Designing a nanobody against an IS1595 family transposase

The target was an IS1595 family transposase, or possibly one domain of it, from the Spiroplasma endosymbiont of Notiophilus biguttatus. The site comprised a loop rich in cysteine and phenylalanine, a central loop, a charged stretch near the C terminus and parts of neighbouring helices. The binder was a 123-residue nanobody. Nothing was tested at the bench: all structures and effects on binding were predicted by a model.

Target sequence: MNILDIINKFPNQESCIKFLEEIRWNNKPKCLFCFSEKVNSVLKESRYKCKKCHKFFSVTAQTIFHHTRVPLQKWFILIVLMANAKKSLSSSQASRDLNLRLATVWKMMHKIRKAMANDEIRLTA

Starting nanobody: QVQLQESGGGLVQAGGSLRLSCTTSGLISRISVMSWFRQAPGEEREFVGAILLLDDSPDYADSVKGRFTISRDNAKNTFYLQMNSLKTEDTAVYYCAARRITVLSPKPDQTYWGQGTQVTVSS

The two are predicted to dock like this:
Amino acid sequence: MNILDIINKFPNQESCIKFLEEIRWNNKPKCLFCFSEKVNSVLKESRYKCKKCHKFFSVTAQTIFHHTRVPLQKWFILIVLMANAKKSLSSSQASRDLNLRLATVWKMMHKIRKAMANDEIRLTA
Amino acid sequence: QVQLQESGGGLVQAGGSLRLSCTTSGLISRISVMSWFRQAPGEEREFVGAILLLDDSPDYADSVKGRFTISRDNAKNTFYLQMNSLKTEDTAVYYCAARRITVLSPKPDQTYWGQGTQVTVSS
Repeated sequence: MNILDIINKFPNQESCIKFLEEIRWNNKPKCLFCFSEKVNSVLKESRYKCKKCHKFFSVTAQTIFHHTRVPLQKWFILIVLMANAKKSLSSSQASRDLNLRLATVWKMMHKIRKAMANDEIRLTA
Repeated sequence: QVQLQESGGGLVQAGGSLRLSCTTSGLISRISVMSWFRQAPGEEREFVGAILLLDDSPDYADSVKGRFTISRDNAKNTFYLQMNSLKTEDTAVYYCAARRITVLSPKPDQTYWGQGTQVTVSS
């Protein structure tokens, strides 16, 4: 999978969220806190409220994307770049390619490396 | 496989404090979240708190905020629940849970449970 594939398949934030919803829980979310299946979708906020424990959560909760202000498409692109690199990917080059501050990219790359080491991320064909 | 064992439960007076431990073993490097739950007799299991292992971000149920604290000791593979200002309503069996979360993989999330430890708060 390459960058063009990501841009074509995930043109906006909504398409990225839809993909994560499908992968993480097959569009059948359960409360991340109490595991109740009784959850309500919060219209236009891409998150859920549990009817049992009343906590809010989203498909990105408890993941490397938690509280990110970076568009998910840029996260997906960075993951593909890091997975496809034959040698270490420069954070400076990724910063330029994604138009993100160097410190932001450095933190993102750190989280991605930890997630890959913990087998939390697998790229599918 | 992850194995969890809770300890530290017991009888304590209202207003007192107790620290629960959850010792983990097995494939713990693959765990994303550690959580505490509790279940009182005749009630459904209730979320108490969780900690995201990637950055130690905690989250607590409203009923325990400010009174309970989750922490960990990586050297001992142990997670703690520090319970202060205990109330009779906190009486329950307390469970720790470990959860593996996958974000860009078709594998479902996995949750592993301990056997529980009894906490009784007397007035």

Residues are numbered sequentially along each chain, without an antibody numbering scheme. Each round began from the best design so far, called the parent sequence.

1. The first mutations were R99→V and I101→D in the nanobody's CDR3. R99 had hydrogen-bonded to the backbone of target L32 and rested on target F35, while I101 lay against target R24 and Q62. The model suggested that the pair hindered recognition of the target, so the parent sequence stayed. No reliable pose emerged, but shortening one side chain and charging the other may have cost useful packing.

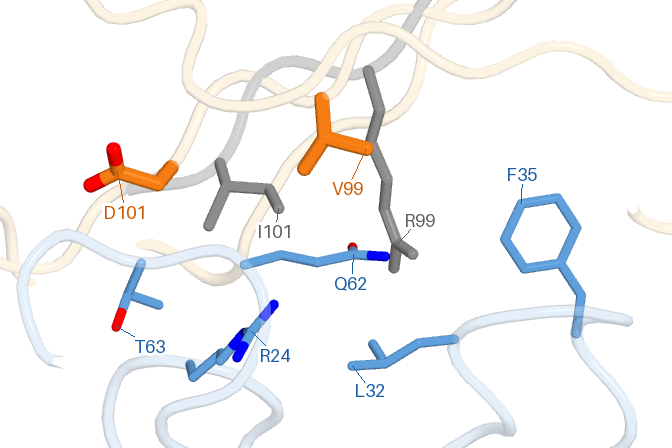
R99→V and I101→D near target R24, L32, F35 and Q62, with old side chains in gray, new ones in orange and target residues in blue. Here and below, any dashes link polar atoms that lie close in one sampled model; the text counts only contacts that most of the models share.

2. Next came L52→F and D59→W in CDR2. L52 had touched target Q62, and D59 had packed against target F33 while forming a salt bridge with target K55. Under these mutations, predicted affinity went down, and neither was kept. The model could not place this variant with confidence. Tryptophan cannot replace a salt bridge, and the new rings may also have crowded the interface.

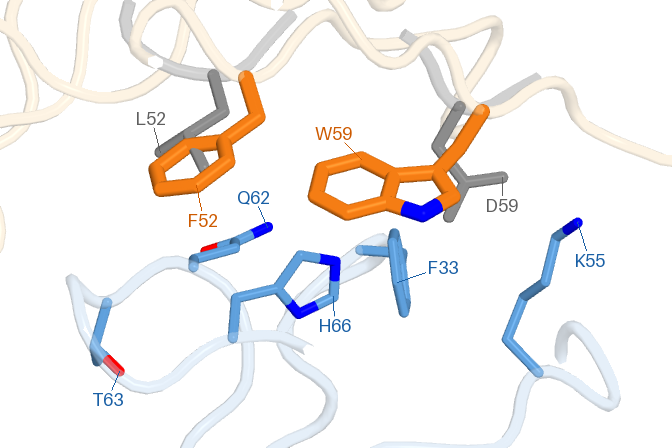
L52→F and D59→W with target F33, K55 and Q62.

3. This round combined D55→E in CDR2 with P106→R in CDR3. D55 had made no consistent contact, and P106 had only grazed target I23. Owing to the pair, the modelled complex strengthened, and this became the parent sequence. Binder E55 hydrogen-bonded to target H66 and H67, and R106 packed against target I23. Elsewhere, binder L53 gained a backbone hydrogen bond to target Q62, though I101 lost its packing there. Longer reach plausibly helped, but neither mutation was tested alone.

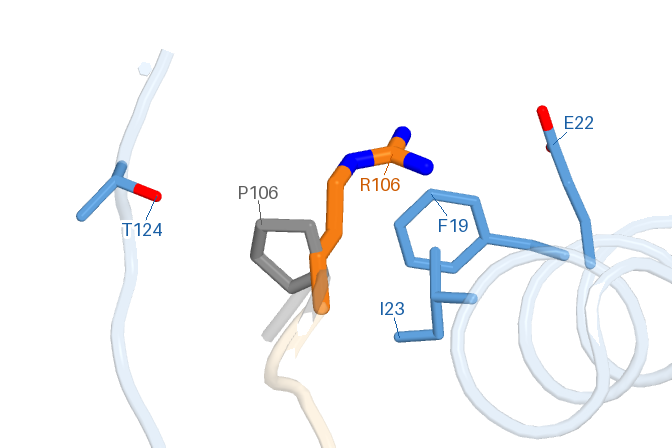
P106→R with target F19, E22 and I23.

4. CDR3 received R100→E and T102→R. R100 had hydrogen-bonded to the backbone of target N118, while T102 skimmed target R24, T63 and E120. The computed call was no real difference, leaving the parent sequence in place. E100 had no lasting contact, R102 only brushed the target, and binder K107 lost its salt bridge with target D119. Either those interactions mattered little here or the changes offset each other.

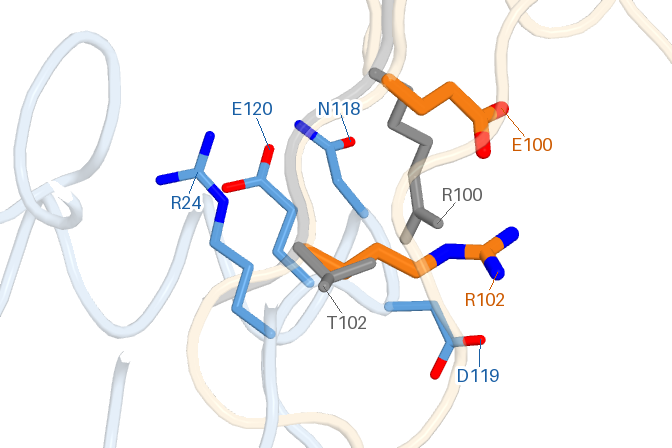
R100→E and T102→R with target R24, N118, D119 and E120.

5. S35→R in CDR1 came with I101→L and S105→Y in CDR3. S35 had hydrogen-bonded to the backbone of target F33, I101 had leaned on target R24 and L32, and S105 had lightly touched target I23, E120 and R122. The model suggested that the trio severely hindered recognition, and it was dropped. With no trustworthy pose the cause stayed open, although arginine may have been too large for the space serine occupied beside the target's backbone.

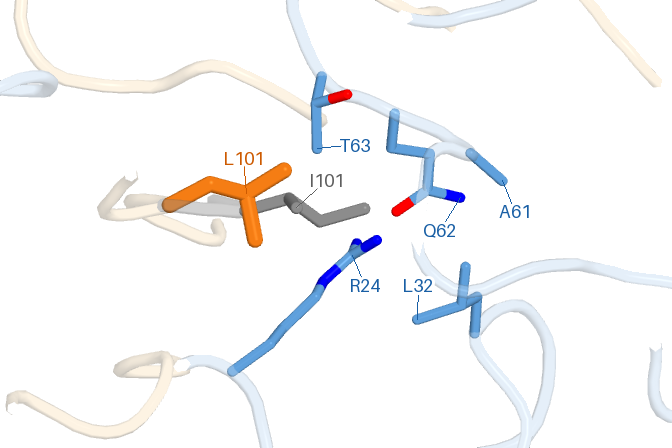
I101→L with target R24, L32 and Q62.

6. In CDR2, A50→G accompanied L52→N. A50 had just reached target F33, whereas L52 now nestled against target L32, F33 and Q62. Under these mutations, expected affinity fell, so the parent sequence stood. G50 made no steady contact, N52 only grazed target Q62 and T63, and binder L53 lost its backbone hydrogen bond. Together with round 2, this hinted that the greasy patch suited leucine better than a polar or bulkier side chain, though both rounds included another mutation.

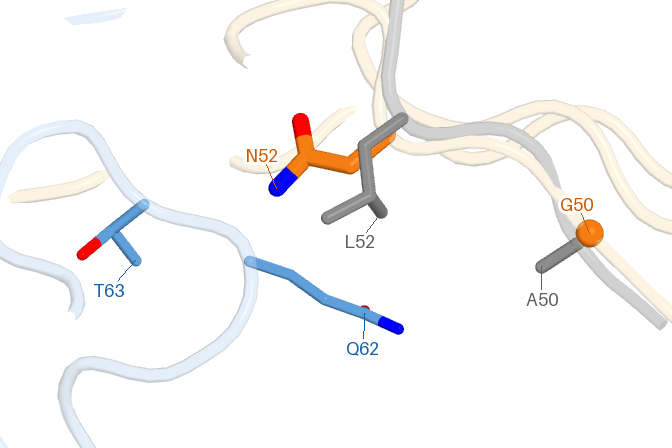
A50→G and L52→N with target Q62 and T63, the old binder laid onto the new pose.

7. The binder mutations here were S32→N, S105→L and D109→G. S32 had brushed target Q62, S105 had sat loosely by target I23, E120 and R122, and D109 had formed a salt bridge with target R24. Owing to these changes, the predicted complex weakened greatly, and none was retained. There was no dependable structure to inspect. Removing the acid opposite R24 was one plausible cause, and placing leucine beside a charged loop was another.

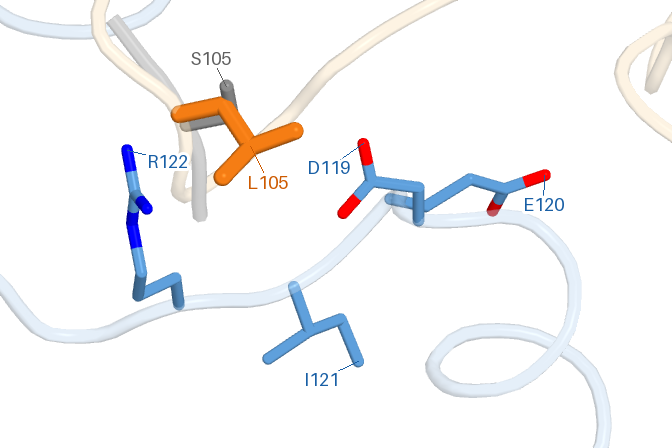
S105→L with target D119, E120, I121 and R122.

8. S32→E and D109→S again replaced the binder's serine near target Q62 and the aspartate paired with target R24. The computed call was far worse, and the parent sequence remained. This variant also lacked a convincing pose. Loss of D109 was shared with round 7, which pointed toward its salt bridge, although the new glutamate might also have been repelled by target E120.

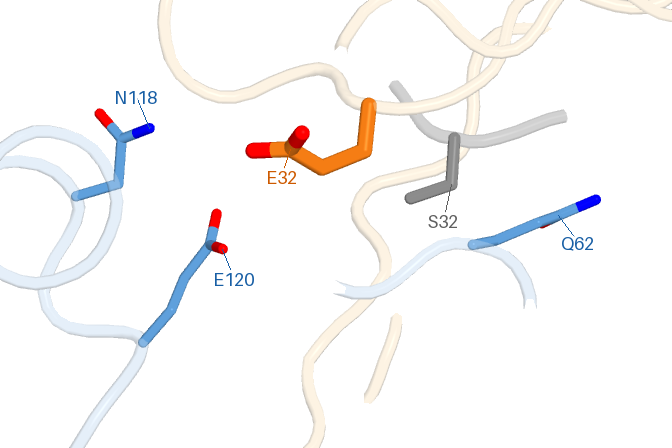
S32→E with target Q62, N118 and E120.

9. V33→I in CDR1 was paired with D59→S in CDR2. V33 had rested on target L32, while D59 touched target F33 and held its salt bridge with target K55. The model suggested that recognition was essentially unaffected, and the pair was not carried forward. Binder I33 reached target Q62 as well as L32, and S59 kept the F33 contact while hydrogen-bonding to K55. A small polar residue could apparently stand in for the acid, unless the added packing masked a loss.

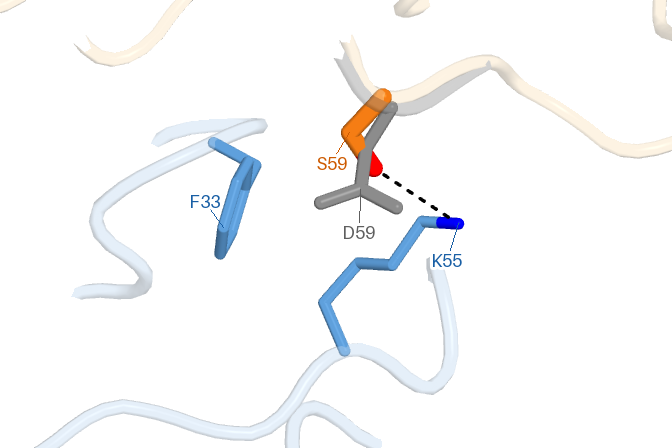
D59→S with target F33 and K55.

10. R100→N and S105→R changed CDR3, where R100 had bonded to the backbone of target N118 and S105 had skirted target I23, E120 and R122. Under these mutations, predicted affinity declined, and they were discarded. N100 made no stable contact. R105 formed a salt bridge with target D119 and packed along that loop, but sat close to positively charged target R122. The salt bridge between binder D109 and target R24 also disappeared. Repulsion and losses elsewhere may have outweighed the new contacts.

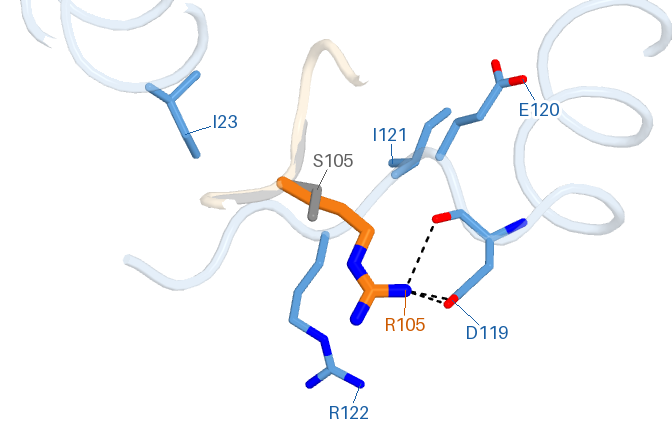
S105→R with target D119, E120, I121 and R122.

11. S32→N returned, now alongside R99→K. Binder S32 had only grazed target Q62, while R99 lay against target F35 and the like-charged target K30. Owing to the pair, the modelled complex grew stronger, giving a new parent sequence. N32 hydrogen-bonded to the backbone of target Q62, and K99 stayed on F35 without the close approach to K30. The added bond, reduced repulsion or both could explain the gain. Asparagine at this position thus looked an unlikely sole cause of round 7's result.

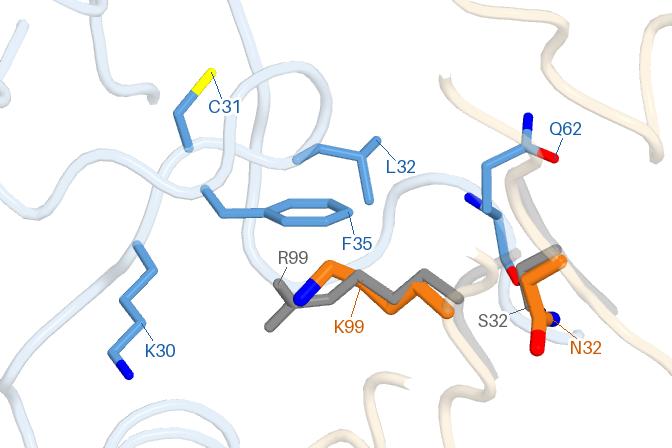
S32→N and R99→K with target K30, F35 and Q62.

12. CDR3 next took V103→F and K107→G. V103 had fitted against target T63, F65 and I121, with a main-chain hydrogen bond to target E120, and K107 had formed a salt bridge with target D119. The predicted call was much worse, so neither was adopted. F103 still packed extensively, but the main-chain bond was gone, and G107 only brushed target I23 and R24. The ring may have pushed the backbones apart, compounding the loss of the charge pair.

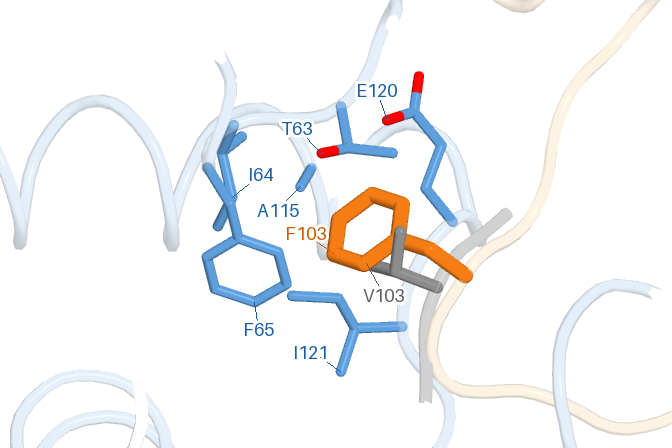
V103→F with target T63, I64, F65, E120 and I121.

13. V103→W, L104→V and T111→W all lay in CDR3. V103 had the contacts just described, L104 sat among target F19, L20, F76 and I79, and T111 touched target F35. The model suggested that these mutations sharply hindered recognition, and the parent sequence was unchanged. No credible binding pose was found. The tryptophans may have been too bulky, and valine too short to fill leucine's hydrophobic pocket.

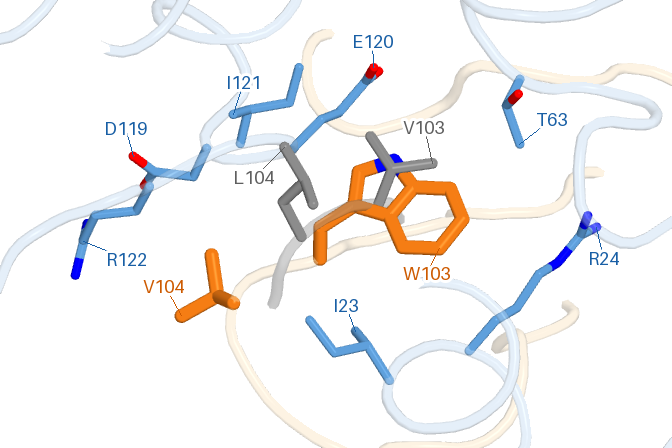
V103→W and L104→V with target I23, T63, E120 and I121.

14. E55→D restored the binder's original aspartate, in company with R100→E. E55 had packed against and hydrogen-bonded to target H66, and R100 had bonded to the backbones of target N118 and D119. Under these mutations, computed affinity held about steady, so the parent sequence stayed. D55 hydrogen-bonded to target Q62, H66 and H67, while E100 again found no steady partner. Either acid seemed able to serve the histidines, a reason not to credit round 3 to glutamate alone.

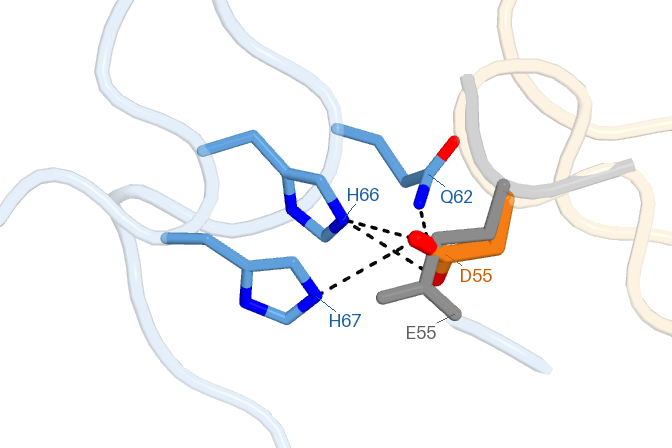
E55→D with target Q62, H66 and H67.

15. L54→Q in CDR2 came with K107→Y in CDR3. L54 had lain against target Q62 and H66, with a backbone hydrogen bond to Q62, and K107 had paired with target D119. Owing to these mutations, the predicted complex weakened, and both were left behind. Q54 kept the Q62 contacts and bonded to the backbone of target T63 but lost H66, while Y107 merely skimmed target I23. As in round 12, the missing salt bridge was a possible contributor.

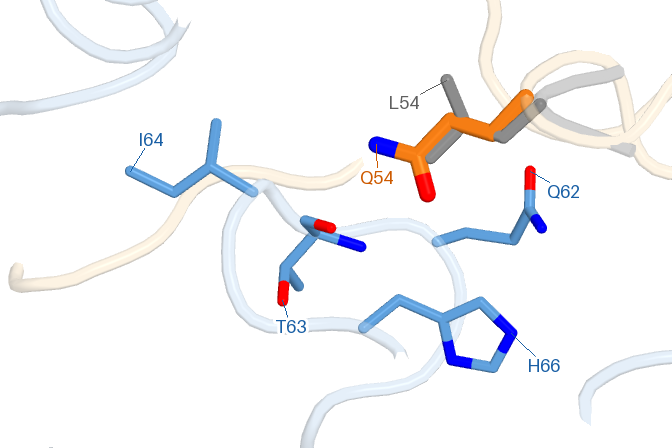
L54→Q with target Q62, T63 and H66.

16. T102→R, S105→N and P108→G were made together in CDR3. T102 had packed against target E120, S105 had grazed target I23 and R122, and P108 had lightly touched target R24. The computed call was far better, and this became the parent sequence. R102 lay along target D119 and E120, while N105 hydrogen-bonded to the backbone and side chain of D119 and rested on target R122. Binder L104 gained a main-chain bond to target E120, trading packing on target F76 and I79 for I121. Asparagine plausibly offered hydrogen bonds without the repulsion seen in round 10, and G108, still only brushing R24, may have let the loop settle. Their separate contributions remained unknown.

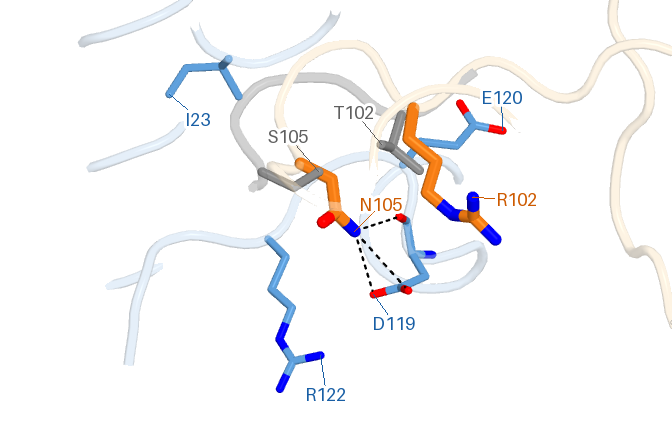
T102→R and S105→N with target I23, D119, E120 and R122.

The best design overall came from round 16 and was predicted to bind far better than the start, with a confidently modelled interface. It carried S32→N, D55→E, R99→K, T102→R, S105→N, P106→R and P108→G.

Final nanobody: QVQLQESGGGLVQAGGSLRLSCTTSGLISRINVMSWFRQAPGEEREFVGAILLLEDSPDYADSVKGRFTISRDNAKNTFYLQMNSLKTEDTAVYYCAAKRIRVLNRKGDQTYWGQGTQVTVSS

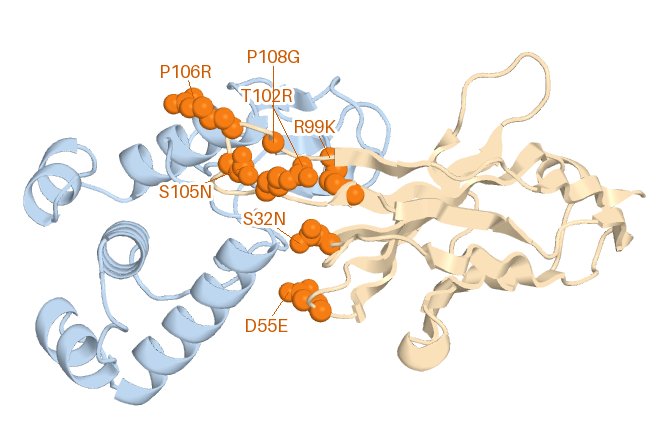
The whole final complex, with the target in pale blue, the binder in pale orange and side chains that differ from the start as orange spheres.

Because mutations always came in groups, the preferences at single positions were inferences. The predictions favored a CDR3 running backbone to backbone along target E120 to R122, with modest aliphatic side chains at binder 103 and 104: valine against target T63 and F65, and leucine against target F19, L20 and I121. Around that core, they favored a neutral hydrogen-bonding residue at binder 105, basic residues at 102 and 107 near target D119, and an acid at 109 opposite target R24. Binder 100 appeared more tolerant.

Across the rest of the modelled site, binder F37, F47, L52 and W113 covered the hydrophobic stretch from target L32 to F35, with K99 also resting on F35. The predictions favored asparagine at binder 32 for the backbone of target Q62, either acid at binder 55 for target H66 and H67, and aspartate or serine at binder 59 for target K55. They disfavored designs with bulky residues at binder 35, 59 or 103, a replacement for leucine at 52, a large side chain at 105, or no charge at 107 or 109.